# Nanobody substitutions at the trigger factor PPIase domain

The target is the FKBP-type PPIase domain of trigger factor from Nitrobacter winogradskyi: GDRITISFKGTIDGELFEGGSSEDILVVLGSNALIPGFEEQLVGAGVGETRTVKASFPGNYADSELAGKDAEFETTVSLIEAPEEL

The starting binder is a nanobody, numbered sequentially along its chain: QLQLVESGGGLVQAGGSLRLSCTASGRTYIMGWFRQGPGKEREFVARISGGGGSTYYADSVKGRFTISRDNAKNTLYLQMNSLKSEDTAVYYCAAISNPLVRFEPDNLSWGKGTRVTVSS

Computed backbone of the complex, before any changes:
């Protein structure tokens, strides 16, 4: 799938959490690397678009402080690259 | 992308101690240690949260190994005490750079490994 570059600011119950914000993160759409439900909410987003992505950390997530928590990520797409011609 | 470089491996007698280090070239979130013994699959050893407040250990090392990190130096540590011959393995540093990535072997950035040999 497409490779997109995103920045995000994550909150749990309206509060920023440690490590929950990042810039210029490369995501390959269709990979199974992200927490469930996250990448689907970026389908169809354009460059410069910001979306509020709502996702939950799985109950078995490796950081016990985040496991099972519902989070919101204000996510901005800064670049979209197709794996082949657009 | 993220580069991880381990050091501190070596030969040590059973009952002894070693401290492993792993320096990261970029931003890290969850970091951990895995190991692969002779003829065995790579297995989880320990992991630590991005802020250092949450740790988790495999049962086989609990009470003997301590994972820690120094975020100012972007460095992960594994203090290994009371070493046993069963601890002989190549030890690998592993990490993810943000919480959106699941902490699973196929998604991790990996170091080259450092060899620990425990003689009886």
């Amino acid at each position: 799938g497409d490779r997109i570059t995103i920045s995000f600011k994550g909150t749990i119950d309206g509060e920023l959490f440690e490590g929950g914000s990042s810039e210029d993160i490369l995501v390959v759409l269709g990979s199974n690397a992200l927490i469930p439900g996250f990448e689907e909410q970026l389908v169809g987003a354009g460059v410069g678009e910001t979306r509020t992505v709502k996702a939950s950390f799985p109950g078995n997530y490796a950081d016990s402080e985040l496991a099972g928590k519902d989070a919101e990520f204000e996510t901005t797409v800064s670049l979209i690259e197709a794996p082949e011609e657009l | 992308q993220l580069q991880l470089v381990e050091s501190g491996g070596g030969l040590v007698q059973a009952g002894g101690s070693l401290r492993l280090s792993c320096t990261a070239s970029g931003r890290t979130y969850i970091m951990g240690w895995f190991r692969q013994g002779p003829g065995k699959e790579r297995e989880f050893v320990a992991r630590i949260s991005g802020g250092g407040g949450s740790t988790y250990y495999a049962d086989s090392v609990k009470g003997r190994f301590t994972i820690s990190r120094d975020n100012a130096k972007n460095t992960l540590y594994l203090q290994m005490n009371s070493l046993k011959s069963e601890d002989t393995a190549v030890y690998y540093c592993a990490a993810i750079s943000n919480p959106l990535v699941r902490f699973e072997p196929d998604n991790l950035s990996w170091g080259k490994g450092t060899r620990v040999t425990v003689s009886s």

Every structure and binding outcome here is computed rather than measured.

## The Tyr61 loop and the aromatic pocket

The first trial pairs Ile30Glu with Arg47His. Binder Ile30 lies against target Tyr61, Ala62 and Asp63, while binder Arg47 rests on Ala62 and hydrogen-bonds to its backbone. Engineered into the starting design, the pair is predicted to loosen binding greatly. No reliable pose emerges. A carboxylate beside target Asp63 and a shorter reach at position 47 could each be responsible.

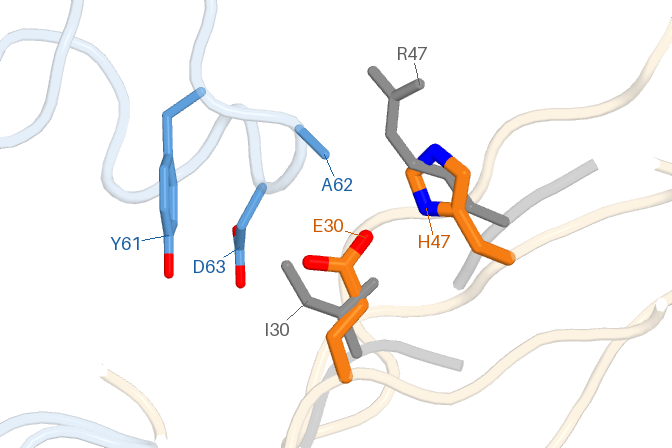
Ile30Glu and Arg47His beside target Tyr61, Ala62 and Asp63, with old side chains gray, new ones orange and target residues blue. Here and below, any dashes link polar atoms that lie close in one sampled model; the discussion ignores those that don't recur across predictions.

Next come Ile30Gly, Asn98Gly, Leu100Phe and Pro105Glu. Binder Ile30 meets the target's Tyr61 loop, Asn98 touches target Phe8, Leu100 sits among target Phe8, Ile35, Phe38 and Phe73, and Pro105 has no steady partner. The variant is predicted to be strongly affinity-lowering. It cannot be placed with confidence, perhaps because phenylalanine crowds the pocket or the glycines give up packing.

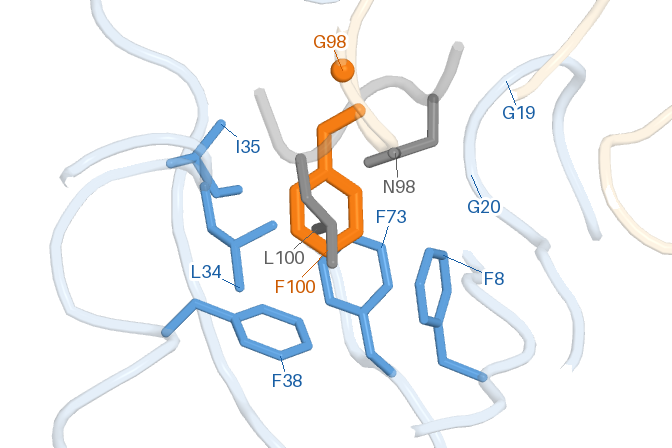
Leu100Phe and Asn98Gly near target Phe8, Ile35, Phe38 and Phe73.

Ile96Val trims a binder residue that only grazes target Tyr61. What it does, basically, is leave predicted binding about as it was. Valine makes no steady contact, so the missing methyl group probably contributes little. The starting design is kept.

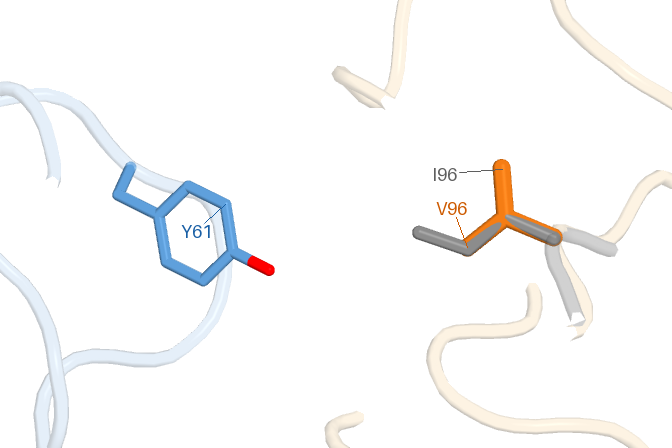
Ile96Val beside target Tyr61.

Tyr29Arg comes with Gly50His. Binder Tyr29 lies on target Gly19 and Leu66 and hydrogen-bonds to Asp63, while binder Gly50 brushes target Glu18. Built into the starting design, these substitutions sharply loosen modelled binding. There is no trustworthy pose to inspect, though losing the tyrosine's ring and hydroxyl is a plausible cause.

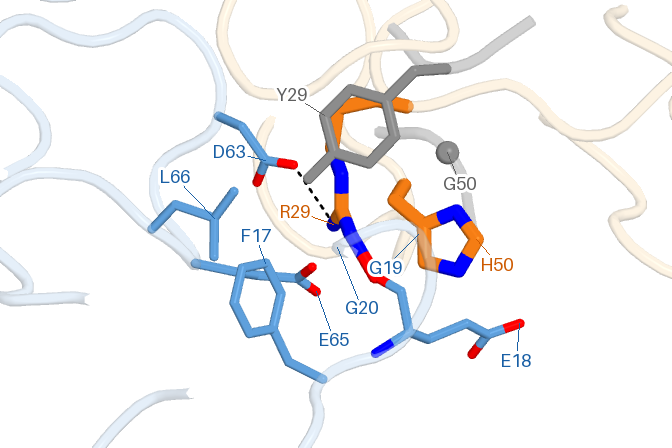
Tyr29Arg and Gly50His near target Glu18, Gly19, Asp63 and Leu66.

## The binder's CDR3 and target Asn32 to Ile35

Arg102Gln changes a binder residue that hydrogen-bonds to the backbone of target Asn32, pairs backbones with Ala33, and leans on Leu34 and Ile35. The variant is predicted to be affinity-enhancing and becomes the best design so far. Glutamine keeps the pairing and packing, but bonds to the backbone of target Leu34 in place of Asn32. Its shorter, neutral side chain, able to both donate and accept hydrogen bonds, may suit this exposed backbone better.

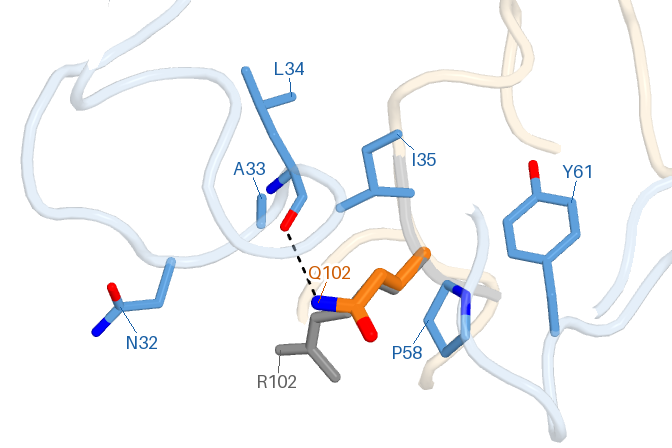
Arg102Gln alongside target Asn32, Ala33, Leu34 and Ile35.

The next trial combines Gly50Pro, Ser97Lys, Pro99Ala and Val101Ile. Binder Pro99 contacts target Phe8, Gly19 and Phe57, with its backbone bonded to Tyr61. Binder Gly50 has no steady partner here, Ser97 skims target Ile25, and Val101 skims target Ala33, Leu34 and Tyr61. What the set does is boost predicted binding, and all four are carried forward.

Binder Ala99 gains a backbone-to-backbone hydrogen bond with target Gly19 and keeps the old contacts except Phe8. Alanine has the amide hydrogen that proline lacks, an attractive explanation that this trial does not isolate. Binder Pro50 now meets target Glu18, Lys97 has no steady contact, and Ile101 stays marginal. Elsewhere, binder Tyr29 trades packing on target Leu66 for Glu18 and Asp63, and Gln102 bonds to the target's Asn32 backbone. Binder Arg27 and Ile30 let go of target Ser21 and Tyr61, respectively.

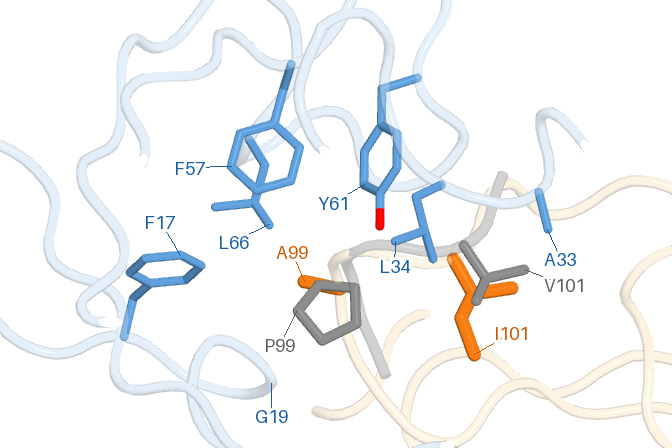
Pro99Ala and Val101Ile near target Gly19, Ala33, Leu34, Phe57 and Tyr61.

Pro50Gly and Leu100Val follow, removing the proline on target Glu18 and shortening the leucine in the aromatic pocket. Engineered into the best design so far, they tighten predicted binding, and both are kept. Binder Val100 no longer packs against target Ile35, but retains its backbone bond there and still reaches Phe8, Phe38 and Phe73. Binder Gly50 only brushes target Glu18, Ile30 shifts from target Asp63 to Tyr61, and Ser49 and Asn98 pick up target Asp63 and Ser22, respectively. Compact, beta-branched valine may seat the loop better, although the restored glycine could also contribute.

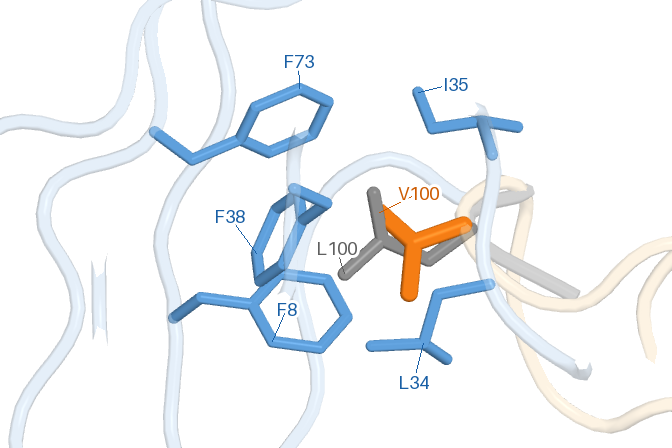
Leu100Val among target Phe8, Leu34, Ile35, Phe38 and Phe73.

Gln102His replaces the binder glutamine that runs along target Ala33, Leu34 and Ile35. This variant comes out as strongly affinity-lowering in the prediction. Histidine makes the same local contacts, so these do not explain the result. Farther off, binder Arg27 loses a salt bridge to target Glu18, and binder Ile30 and Ser49 come away from target Tyr61 and Asp63. The ring may subtly shift how the nanobody sits.

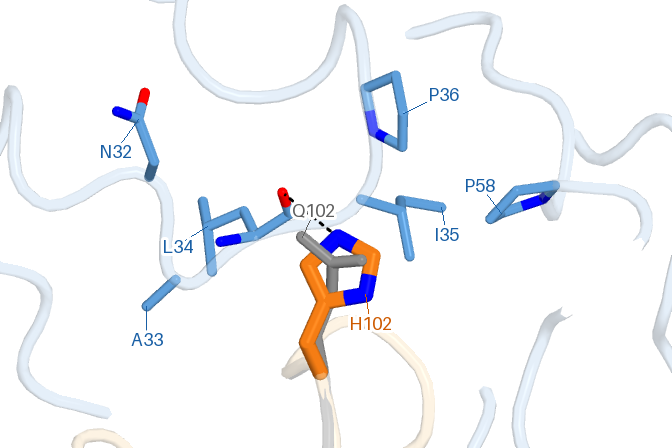
Gln102His alongside target Ala33, Leu34 and Ile35.

Gly50Ile, Ile96Tyr, Asn98Asp and Ile101Phe are tried together. Binder Asn98 rests on target Phe8 and Ser22. The others make glancing contacts: Gly50 with target Glu18, Ile96 with target Tyr61, and Ile101 with target Ala33, Leu34 and Tyr61. Their net effect is to reduce predicted binding greatly.

Yet binder Ile50 packs against target Glu18, Asp98 hydrogen-bonds to target Ser22, and Phe101 spreads over target Ile25, Ala33 and Leu34, with only Tyr96 lacking a steady partner. The cost may lie elsewhere, as binder Arg27 and Tyr29 both lose target Glu18, and Ile30 loses target Tyr61.

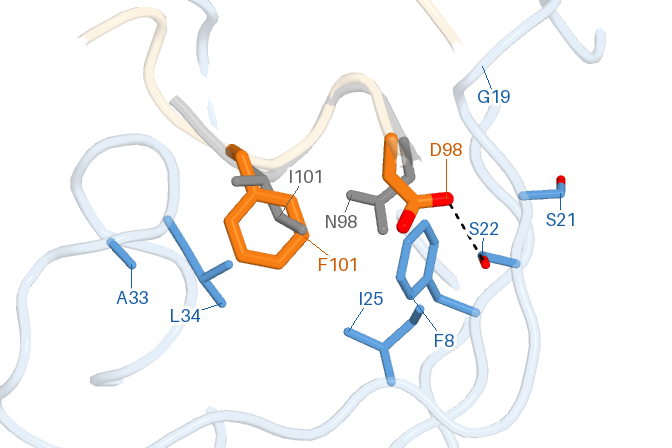
Asn98Asp and Ile101Phe near target Phe8, Ser22, Ile25, Ala33 and Leu34.

## The pocket and its rim

Ile30Leu, Arg47Val, Gly53Glu and Val100Ala span both regions. Binder Ile30 touches target Tyr61 and Ala62, Arg47 bonds to the target's Ala62 backbone, Gly53 has no steady partner, and Val100 occupies the pocket. Introduced into the best design so far, they are expected to loosen binding considerably. Binder Ala100 no longer reaches target Phe73, Val47 loses the hydrogen bond, Leu30 keeps only target Tyr61, and Glu53 just grazes target Glu65. The binder's Arg27 salt bridge also goes. An underfilled pocket and a weaker hold on the rim may both matter.

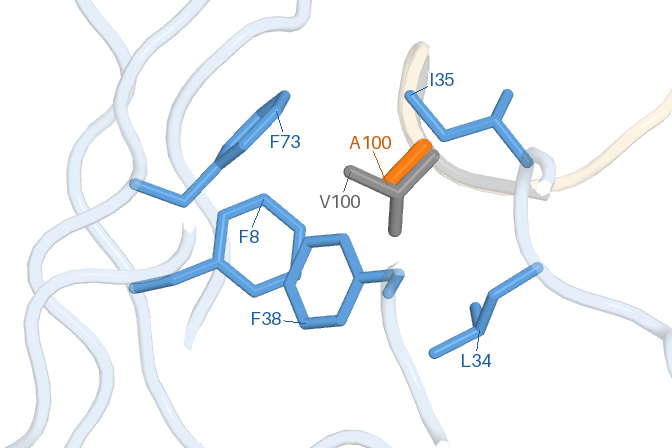
Val100Ala among target Phe8, Ile35, Phe38 and Phe73.

Another trial combines Arg27Lys, Ile30Met, Arg47Met and Asn98Thr. Binder Arg27 pairs with target Glu18, Ile30 and Arg47 hold the target's Tyr61 loop, and Asn98 meets target Phe8 and Ser22. The variant is computed to be strongly affinity-lowering. No dependable pose results. Methionine cannot replace the hydrogen bond of Arg47, but that is only one candidate cause.

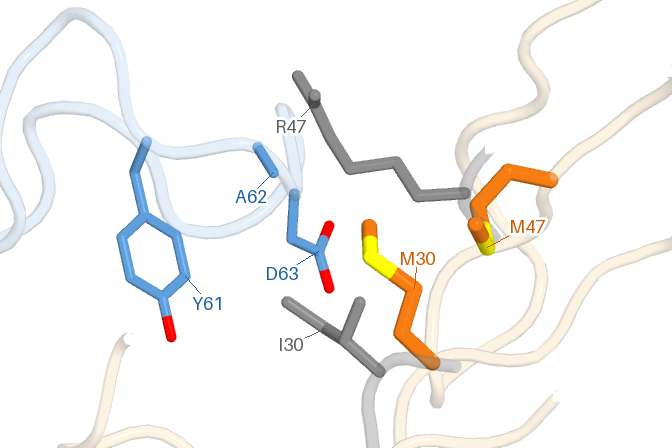
Ile30Met and Arg47Met beside target Tyr61, Ala62 and Asp63.

Ile30Leu returns with Ser49Thr, Lys97Asn and Ile101Leu. Binder Ile30 lies on target Tyr61 and Ala62, and Ser49 on target Asp63. Binder Lys97 lightly touches target Ile25, as Ile101 does target Ala33, Leu34 and Tyr61. What these substitutions do is cut predicted binding sharply.

Binder Leu30 now merely skims the loop, Arg27 loses its salt bridge and Asn98 leaves target Ser22. These losses may outweigh the rest: binder Thr49 keeps target Asp63, Leu101 engages target Ala33 and Tyr61, and the backbones of binder Gly50 and Gly51 bond to target Glu18.

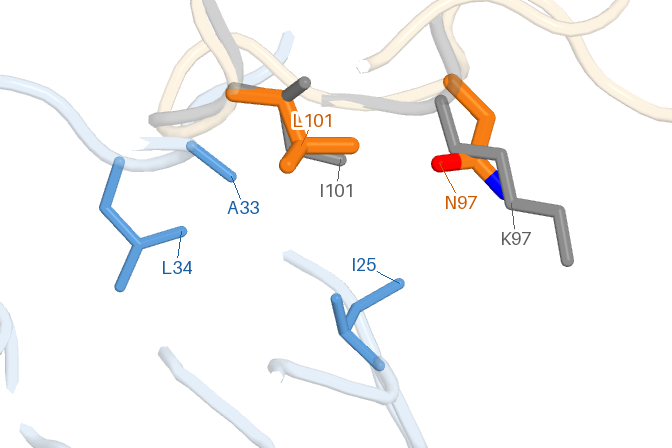
Ile101Leu and Lys97Asn near target Ile25, Ala33 and Leu34.

## The flanks of CDR3

Ile96Pro and Phe103Met alter binder residues in faint contact with target Tyr61 and Ala62, respectively. Placed in the best design so far, they greatly loosen modelled binding. The pose becomes uncertain, which such light contacts hardly explain. These residues may help shape CDR3, and proline could distort its base.

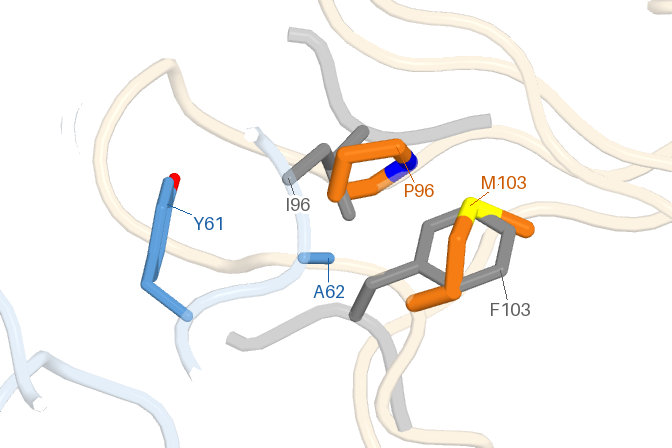
Phe103Met and Ile96Pro near target Tyr61 and Ala62, with the variant laid onto the earlier design's pose.

Gln102Phe puts an aromatic ring where the binder's glutamine bonds to the backbone of target Leu34 and lies against Leu34 and Ile35. The prediction marks this variant as strongly affinity-lowering. It yields no convincing pose. Phenylalanine has no polar group, but histidine keeps that bond and also fares poorly, so a rigid ring may be the shared difficulty.

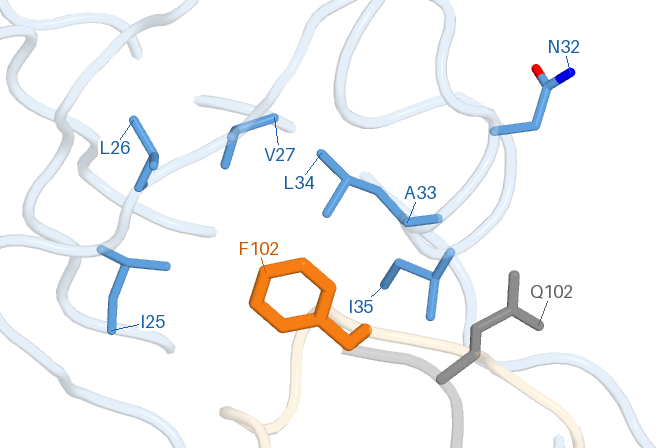
Gln102Phe near target Asn32, Ala33, Leu34 and Ile35.

## Between target Glu18 and Asp63

Tyr29Gly removes the binder side chain that covers target Glu18, Gly19 and Asp63 and hydrogen-bonds to Asp63. What it does, basically, is reduce predicted binding by a wide margin. The nanobody can no longer be placed reliably. As a lone substitution, it suggests that the tyrosine's bridge between two target loops matters, though glycine may also make the binder's own loop floppier.

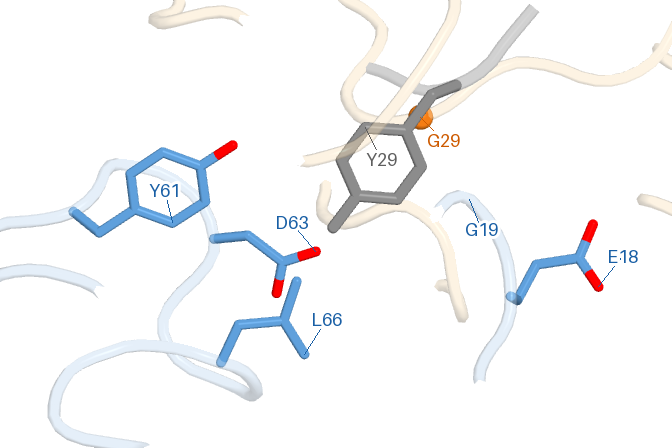
Tyr29Gly near target Glu18, Gly19 and Asp63.

Tyr29Lys is combined with Gly50Glu, Val100Trp and Ile101Val. Binder Tyr29 forms that bridge and Val100 fills the pocket, while Gly50 brushes target Glu18 and Ile101 brushes target Ala33, Leu34 and Tyr61. Engineered into the best design so far, the set is predicted to loosen binding severely. Without a credible pose, the possible causes include the lost tyrosine, an oversized tryptophan and a new negative charge beside target Glu18.

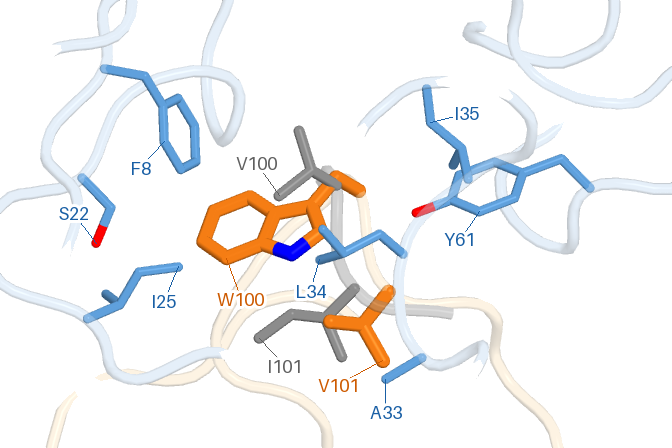
Val100Trp and Ile101Val near target Phe8, Ala33, Leu34, Ile35 and Tyr61.

## The interface as a whole

The best design overall comes from the Pro50Gly and Leu100Val trial: QLQLVESGGGLVQAGGSLRLSCTASGRTYIMGWFRQGPGKEREFVARISGGGGSTYYADSVKGRFTISRDNAKNTLYLQMNSLKSEDTAVYYCAAIKNAVIQFEPDNLSWGKGTRVTVSS

It differs from the start by Ser97Lys, Pro99Ala, Leu100Val, Val101Ile and Arg102Gln. It is predicted to bind far better, with a confidently modelled interface.

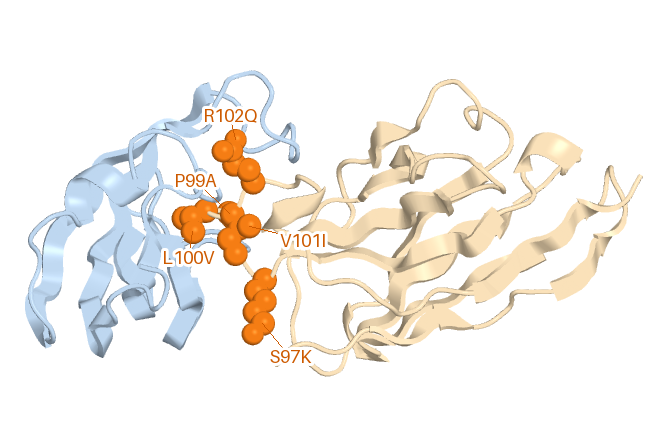
The whole final complex, with the target pale blue, the binder pale orange and side chains that differ from the start as orange spheres.

The predictions favor a CDR3 that pairs with the target's backbone while placing a medium-sized aliphatic residue, Val100, against target Phe8, Phe38 and Phe73. Next to it they favor a small residue with a free backbone amide, Ala99, facing target Gly19. At binder position 102, flexible, neutral glutamine along target Ala33 to Ile35 is the one gain isolated by a single substitution.

Around this core, the favored binder keeps Tyr29 between target Glu18 and Asp63, Arg27 paired with target Glu18, and Asn98 on target Phe8 and Ser22. On the target's Tyr61 loop, binder Ile30 supplies hydrophobic packing, while Arg47 and Ser54 hydrogen-bond to target Ala62 and Ser64, respectively.

The predictions most clearly disfavor rings at binder position 102 and removal of the Tyr29 side chain. With less certainty, because the substitutions come in groups, they disfavor alanine or aromatics at position 100 and replacement of Ile30 or Arg47. Extra contacts at the edge bring no predicted benefit when the existing hold on the target's Glu18 and Tyr61 loops slips.